Designing a minibinder against a Psychromonas host attachment protein

The target is a host attachment protein from Psychromonas, or possibly one domain of it.

Target sequence: MSKTLVMVTNASAARVFSYQAHEEFSLLKEFSHPESRQKGSDLVSDRPGHYNAKGGGHGAFVSPNNPKEIEVERFAHELASWLDDQRKQNRCAQIMLVADPSFLGILNKSLNNQTAQLVFKSLNKDYSHVVPRSLPEILGLIAPKKDPLS

Starting binder sequence: HLSEDDLELIAYSLDIMEINLSDYLQDLDEIAKNRKKGGKKAEKQIKELEAEAAQSMDKFQRYEAWVRRKLA

Predicted structure:
Amino acid sequence: MSKTLVMVTNASAARVFSYQAHEEFSLLKEFSHPESRQKGSDLVSDRPGHYNAKGGGHGAFVSPNNPKEIEVERFAHELASWLDDQRKQNRCAQIMLVADPSFLGILNKSLNNQTAQLVFKSLNKDYSHVVPRSLPEILGLIAPKKDPLS
Amino acid sequence: HLSEDDLELIAYSLDIMEINLSDYLQDLDEIAKNRKKGGKKAEKQIKELEAEAAQSMDKFQRYEAWVRRKLA
Repeated sequence: MSKTLVMVTNASAARVFSYQAHEEFSLLKEFSHPESRQKGSDLVSDRPGHYNAKGGGHGAFVSPNNPKEIEVERFAHELASWLDDQRKQNRCAQIMLVADPSFLGILNKSLNNQTAQLVFKSLNKDYSHVVPRSLPEILGLIAPKKDPLS
Repeated sequence: HLSEDDLELIAYSLDIMEINLSDYLQDLDEIAKNRKKGGKKAEKQIKELEAEAAQSMDKFQRYEAWVRRKLA
């Protein structure tokens, strides 16, 4: 079984598609992690005097916990774990990752070596807004159907 | 009148325009992040992102021009 998994994700949501040559590109799984959109730092930025009074101009001080960053890492670990389960169950031969640069870095760090070896391509773009019918062509998995400029 | 083939080409062109506009905007955001960092590595990354952004905008404009002519 020679199935490719294509994960299109950002820090708060993911869609995983299955693709096999001559078969339809189809949605297999969706994830949501709205906690990644927490606004803890926005509360601090709404009151800059409170934040700056302690952190004063020195780059040597490490900021307190960033709840948003913790939730983003939790989401990345969830996705990595799910991909590893697919590998263990022989449900994929290779993986394509599509995510914004920041989240892709976090996701890659969350993959174990065996799962990482299945990643044949990564794209540093947030395509969470892209409709599924457009993805196979844009990702280079199939040739364009028609192109008025060719 | 627009044929079925014309409608398919317009729909494809609109999809390509959307993706390239999205790519352009994402590159602008990454450029801004690199400007805040500064340094030689960031300056090199900005140049690469600017070239990528220009290619995306050019592609957007070419498909937009085709759609505009088709609808004229």

Every structure here is computed, and every binding outcome is inferred from those models rather than measured.

Mutant 1. What does D23F, in the binder's first helix, do to the starting design? Result: predicted binding is weaker, so the start remains the parent sequence, the best design so far. D23 rests against target K125 and Y127 and hydrogen-bonds to Y127. A phenylalanine side chain cannot make that bond, which may be why the mutant has no reliable placement.

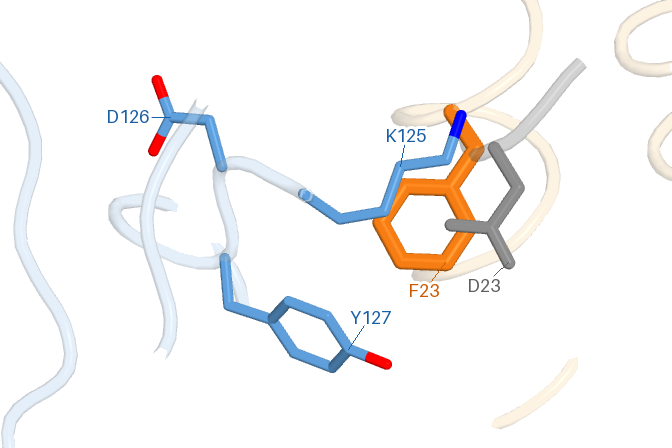
D23F beside target K125, D126 and Y127, with the old side chain gray, the new one orange and target residues blue. These views use one predicted model apiece and draw its polar contacts as dashes; some don't hold up in repeat predictions, and the text doesn't count them.

Mutant 2. How does Q26M, one turn along the helix, compare with the parent sequence? Result: the modelled interface deteriorates sharply. Q26 lies against target D126 and hydrogen-bonds to its backbone. Methionine is similar in size but has no side-chain donor, a likely reason the docking becomes uncertain.

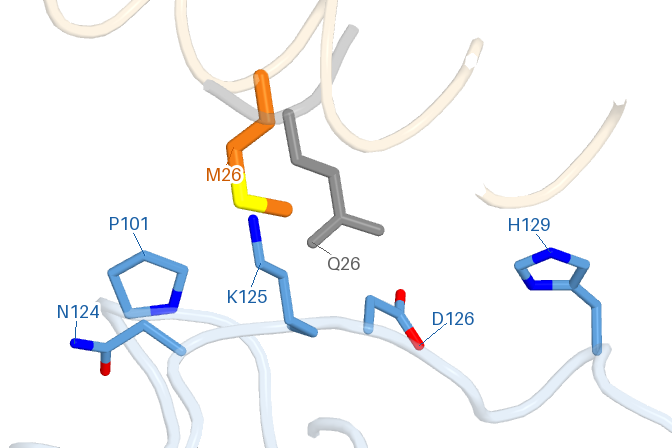
Q26M near target K125, D126 and H129.

Mutant 3. What happens with a larger ring at position 23, D23W? Result: predicted binding is much weaker. No convincing bound arrangement emerges. Both aromatic substitutions fare poorly, suggesting that the space beside target K125 and Y127 suits a small, acidic hydrogen-bond acceptor.

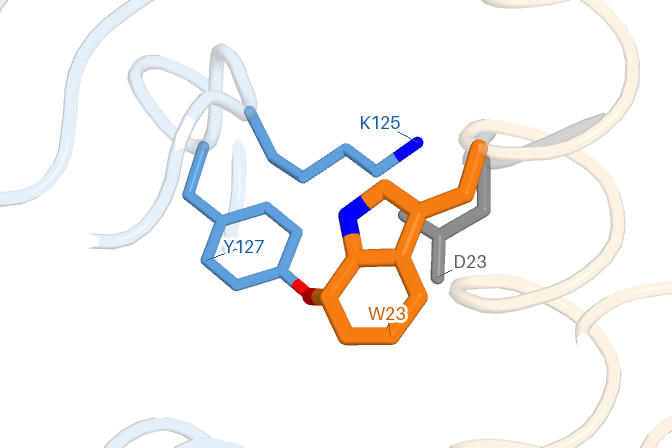
D23W next to target K125 and Y127.

Mutant 4. What follows from E52R, a charge reversal in the binder's second helix? Result: it is predicted to destabilize the complex. E52 forms a salt bridge with target K125. Arginine would turn that attraction into repulsion, although this model is too uncertain to show its contacts.

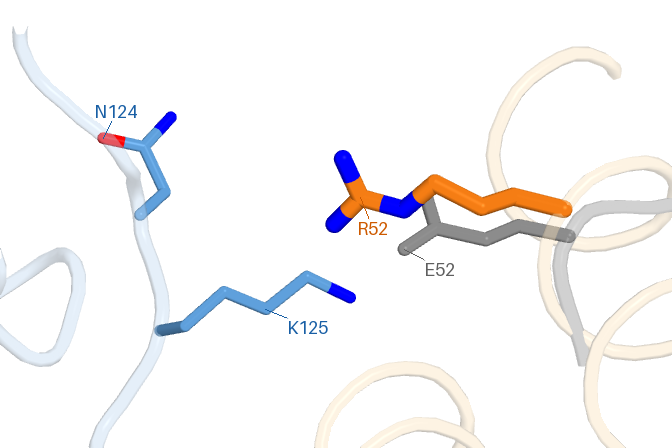
E52R with target N124 and K125.

Mutant 5. Does L9E, early in the first helix, make a difference? Result: predicted binding is about the same, and the substitution is not kept. L9 touches target K146 and P148, whereas E9 forms a salt bridge with K146. The binder shifts, so its Y63 hydrogen-bonds to target E137 and its W66 meets K146. However, binder D5 and E8 lose their salt bridges to K146, and binder Y12 loses contact with it. The gains and losses appear to cancel.

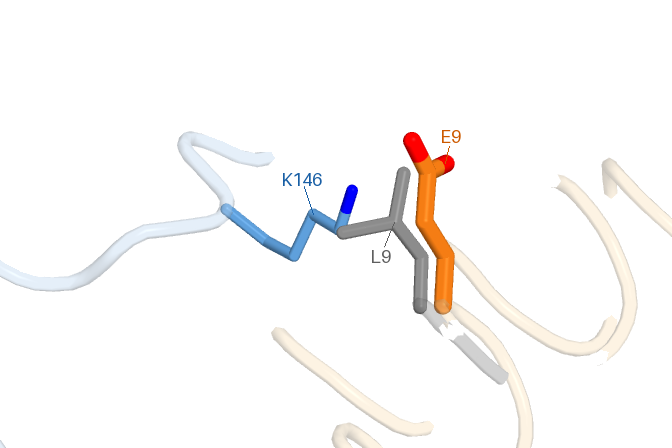
L9E beside target K146, with the old binder overlaid on the new pose.

Mutant 6. How does the first helix take D27Y? Result: the substitution is predicted to destabilize the complex greatly. D27, like binder E52, pairs with the positive charge of target K125. Tyrosine removes that pairing and adds bulk, either of which could explain why the binder cannot be placed with confidence.

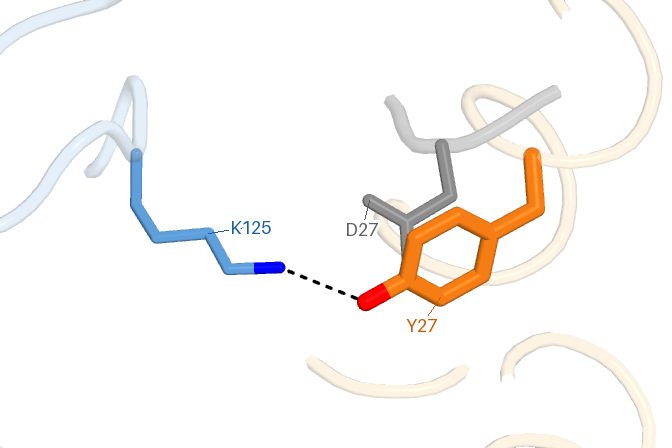
D27Y alongside target K125.

Mutant 7. What about D15F, near the middle of the first helix? Result: the modelled interface deteriorates. D15 makes a salt bridge with target R133 and a hydrogen bond with target S134. A phenyl ring can supply neither, and the mutant's binding mode is unresolved.

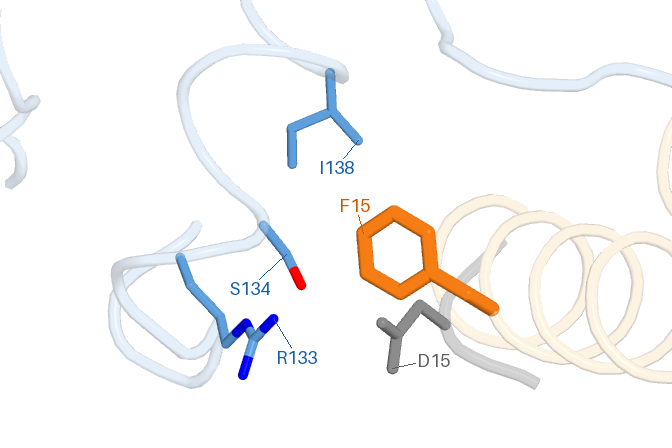
D15F near target R133, S134 and I138.

Mutant 8. What comes of S22N, a swap between polar side chains in the same helix? Result: predicted binding is weaker. S22 only grazes target D126, and the mutant gives no dependable pose, so the contacts do not explain the loss.

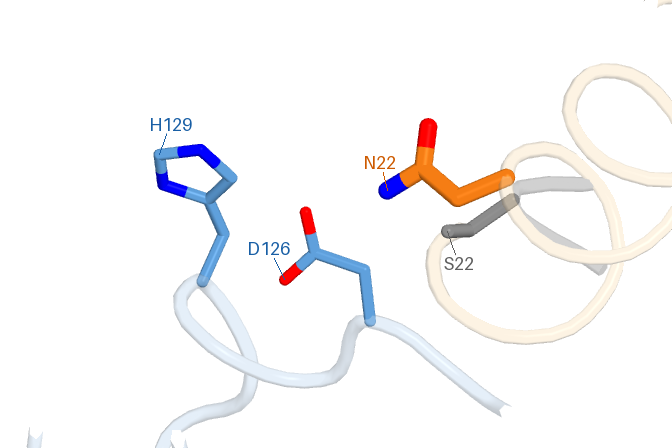
S22N with target D126 and H129.

Mutant 9. How does I16F, also in the first helix, affect the complex? Result: predicted binding is much stronger, and this mutant becomes the parent sequence. I16 has no consistent contact with the target, but F16 settles against E137 and I138 on a target helix. The larger ring probably buries surface that isoleucine cannot reach. That seems to outweigh the loss of contacts from binder D5, L9 and I19 to target K146, P148 and Y127, respectively.

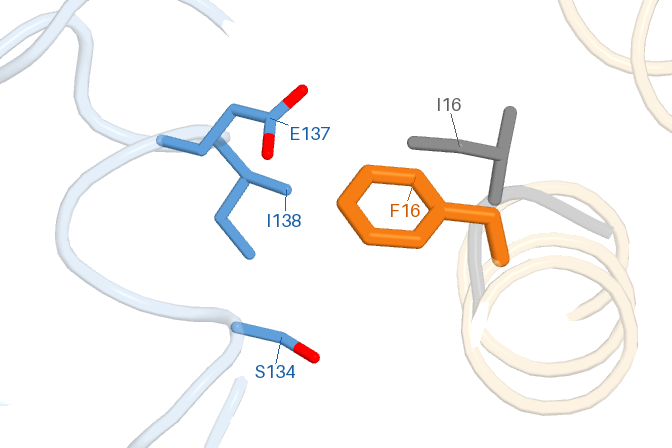
I16F beside target S134, E137 and I138.

Mutant 10. With F16 in place, what does D15G do? Result: the modelled interface deteriorates severely. Glycine has no side chain to pair with target R133, and the docking is no longer trustworthy. Its flexible backbone may also loosen the binder's helix.

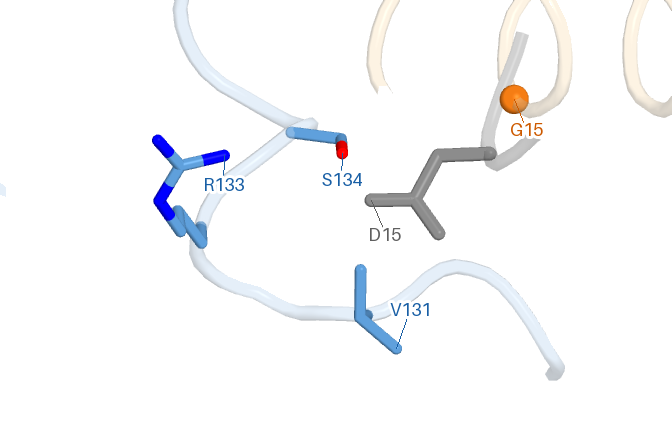
D15G near target V131, R133 and S134.

Mutant 11. What is the effect of Y12L, which trades a first-helix ring for a branched side chain? Result: predicted binding is far weaker. Y12 nestles among target E137, K146, D147 and P148 and hydrogen-bonds to E137, while leucine merely brushes K146. Binder L9 regains contact with target P148, but binder Y63 loses it. Hydrophobicity alone apparently cannot replace tyrosine's reach and hydroxyl group.

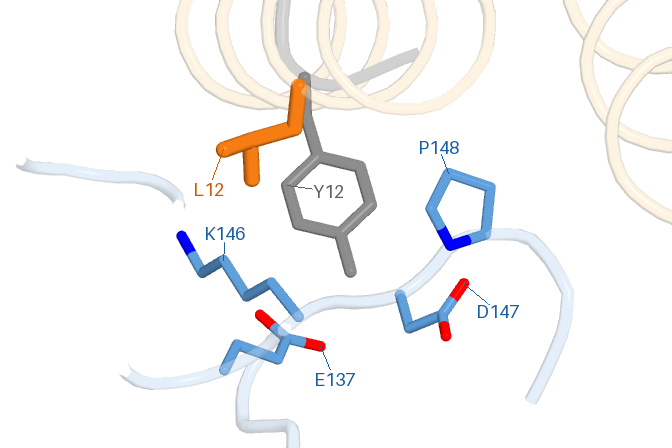
Y12L among target E137, K146, D147 and P148.

Mutant 12. How does E52R behave now that the parent sequence carries F16? Result: it is again predicted to destabilize the complex. This time the model shows R52 close to target K125, with like charges replacing a salt bridge. Binder D23 gains a salt bridge and a backbone hydrogen bond to that lysine, seemingly too little to compensate.

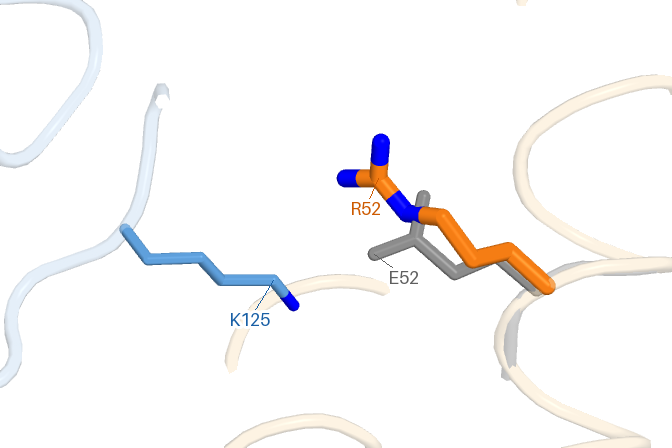
E52R next to target K125.

Mutant 13. What if position 15 keeps its shape but becomes neutral, through D15N? Result: predicted binding is weaker. N15 hydrogen-bonds to target S134 but gives up the salt bridge to target R133. Since phenylalanine and glycine also fare worse than aspartate, the negative charge itself probably matters.

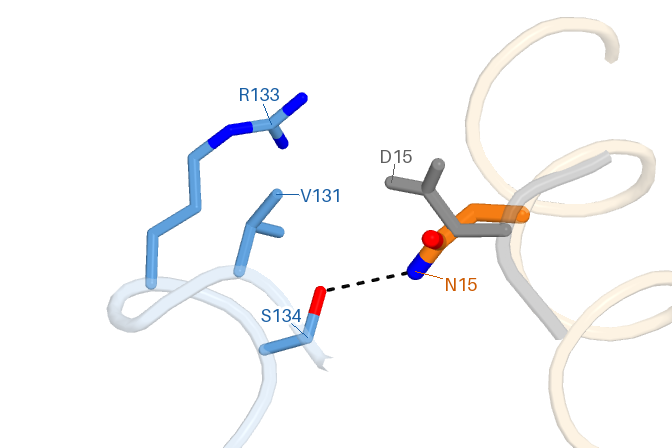
D15N with target V131, R133 and S134.

Mutant 14. Where does N20Y, one turn from binder F16, leave the design? Result: the modelled interface improves, and Y20 joins F16 in the parent sequence. N20 has no lasting partner on the target, whereas Y20 lies against target I138, plausibly extending the hydrophobic patch. Other new contacts may contribute: binder E18 meets target H129, binder I19 returns to target Y127, and binder D23 gains a backbone hydrogen bond to target K125.

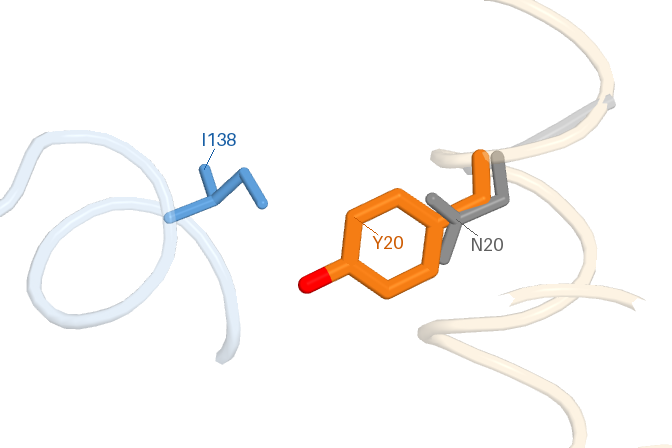
N20Y beside target I138.

Mutant 15. Does R62K, in the second helix, alter the picture? Result: predicted binding is essentially unchanged, and the parent sequence keeps R62. Both side chains lean on target L149, so either long, basic residue seems adequate.

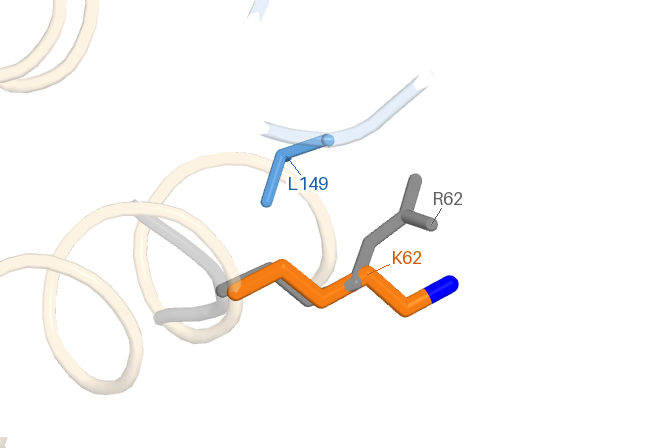
R62K alongside target L149.

Mutant 16. How does W66F, a smaller ring one turn further on, fare? Result: the modelled interface holds about steady, and W66 stays. Both rings rest on target P148, suggesting that this contact does not need tryptophan's extra size.

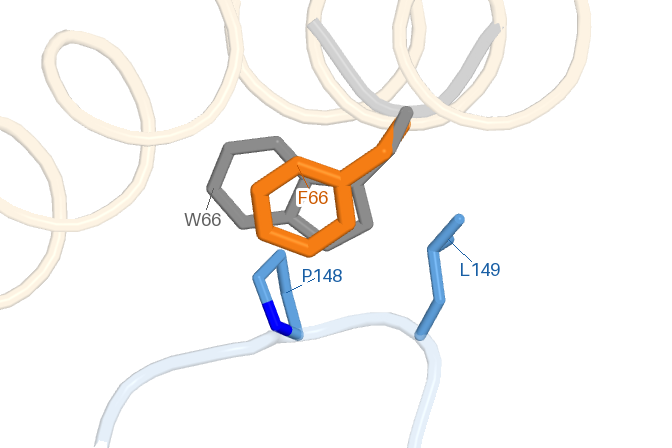
W66F near target P148 and L149.

The best design overall is I16F+N20Y, with a confidently modelled interface and much stronger predicted binding than the start.

Final binder sequence: HLSEDDLELIAYSLDFMEIYLSDYLQDLDEIAKNRKKGGKKAEKQIKELEAEAAQSMDKFQRYEAWVRRKLA

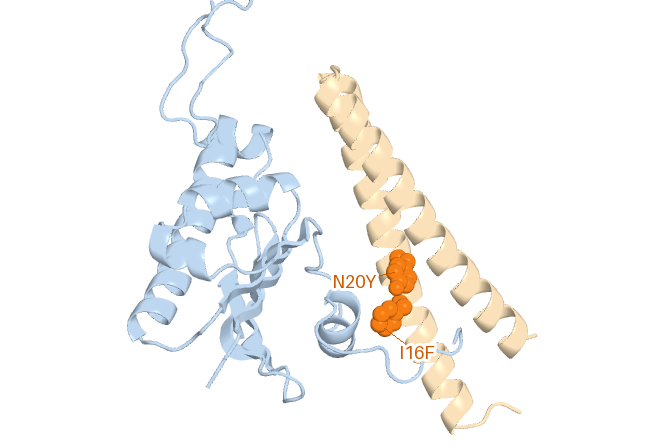
The whole final complex, with the target pale blue, the binder pale orange and the I16F+N20Y side chains as orange spheres.

For this target, the predictions favor a binder whose first helix carries most of the interface, with aromatic side chains at positions 12, 16 and 20. Y12 spans target E137 and the loop from K146 to P148, while F16 and Y20 join binder I19 around target I138. From the second helix, R62, Y63 and W66 cover target D147 to L149. Lysine at binder position 62 and phenylalanine at 66 are tolerated, as is glutamate at 9 in the starting design.

The predictions also favor keeping specific polar partners: binder D15 for target R133, binder D27 and E52 for target K125, binder D23 for target Y127, and binder Q26 for the backbone of target D126. On the binder, they argue against aromatic rings at 15, 23 or 27, a neutral residue at 15, a positive charge at 52, leucine at 12, asparagine at 22 and methionine at 26. Added rings are expected to help where they reach target I138 without replacing a side chain that makes a salt bridge or hydrogen bond to the target.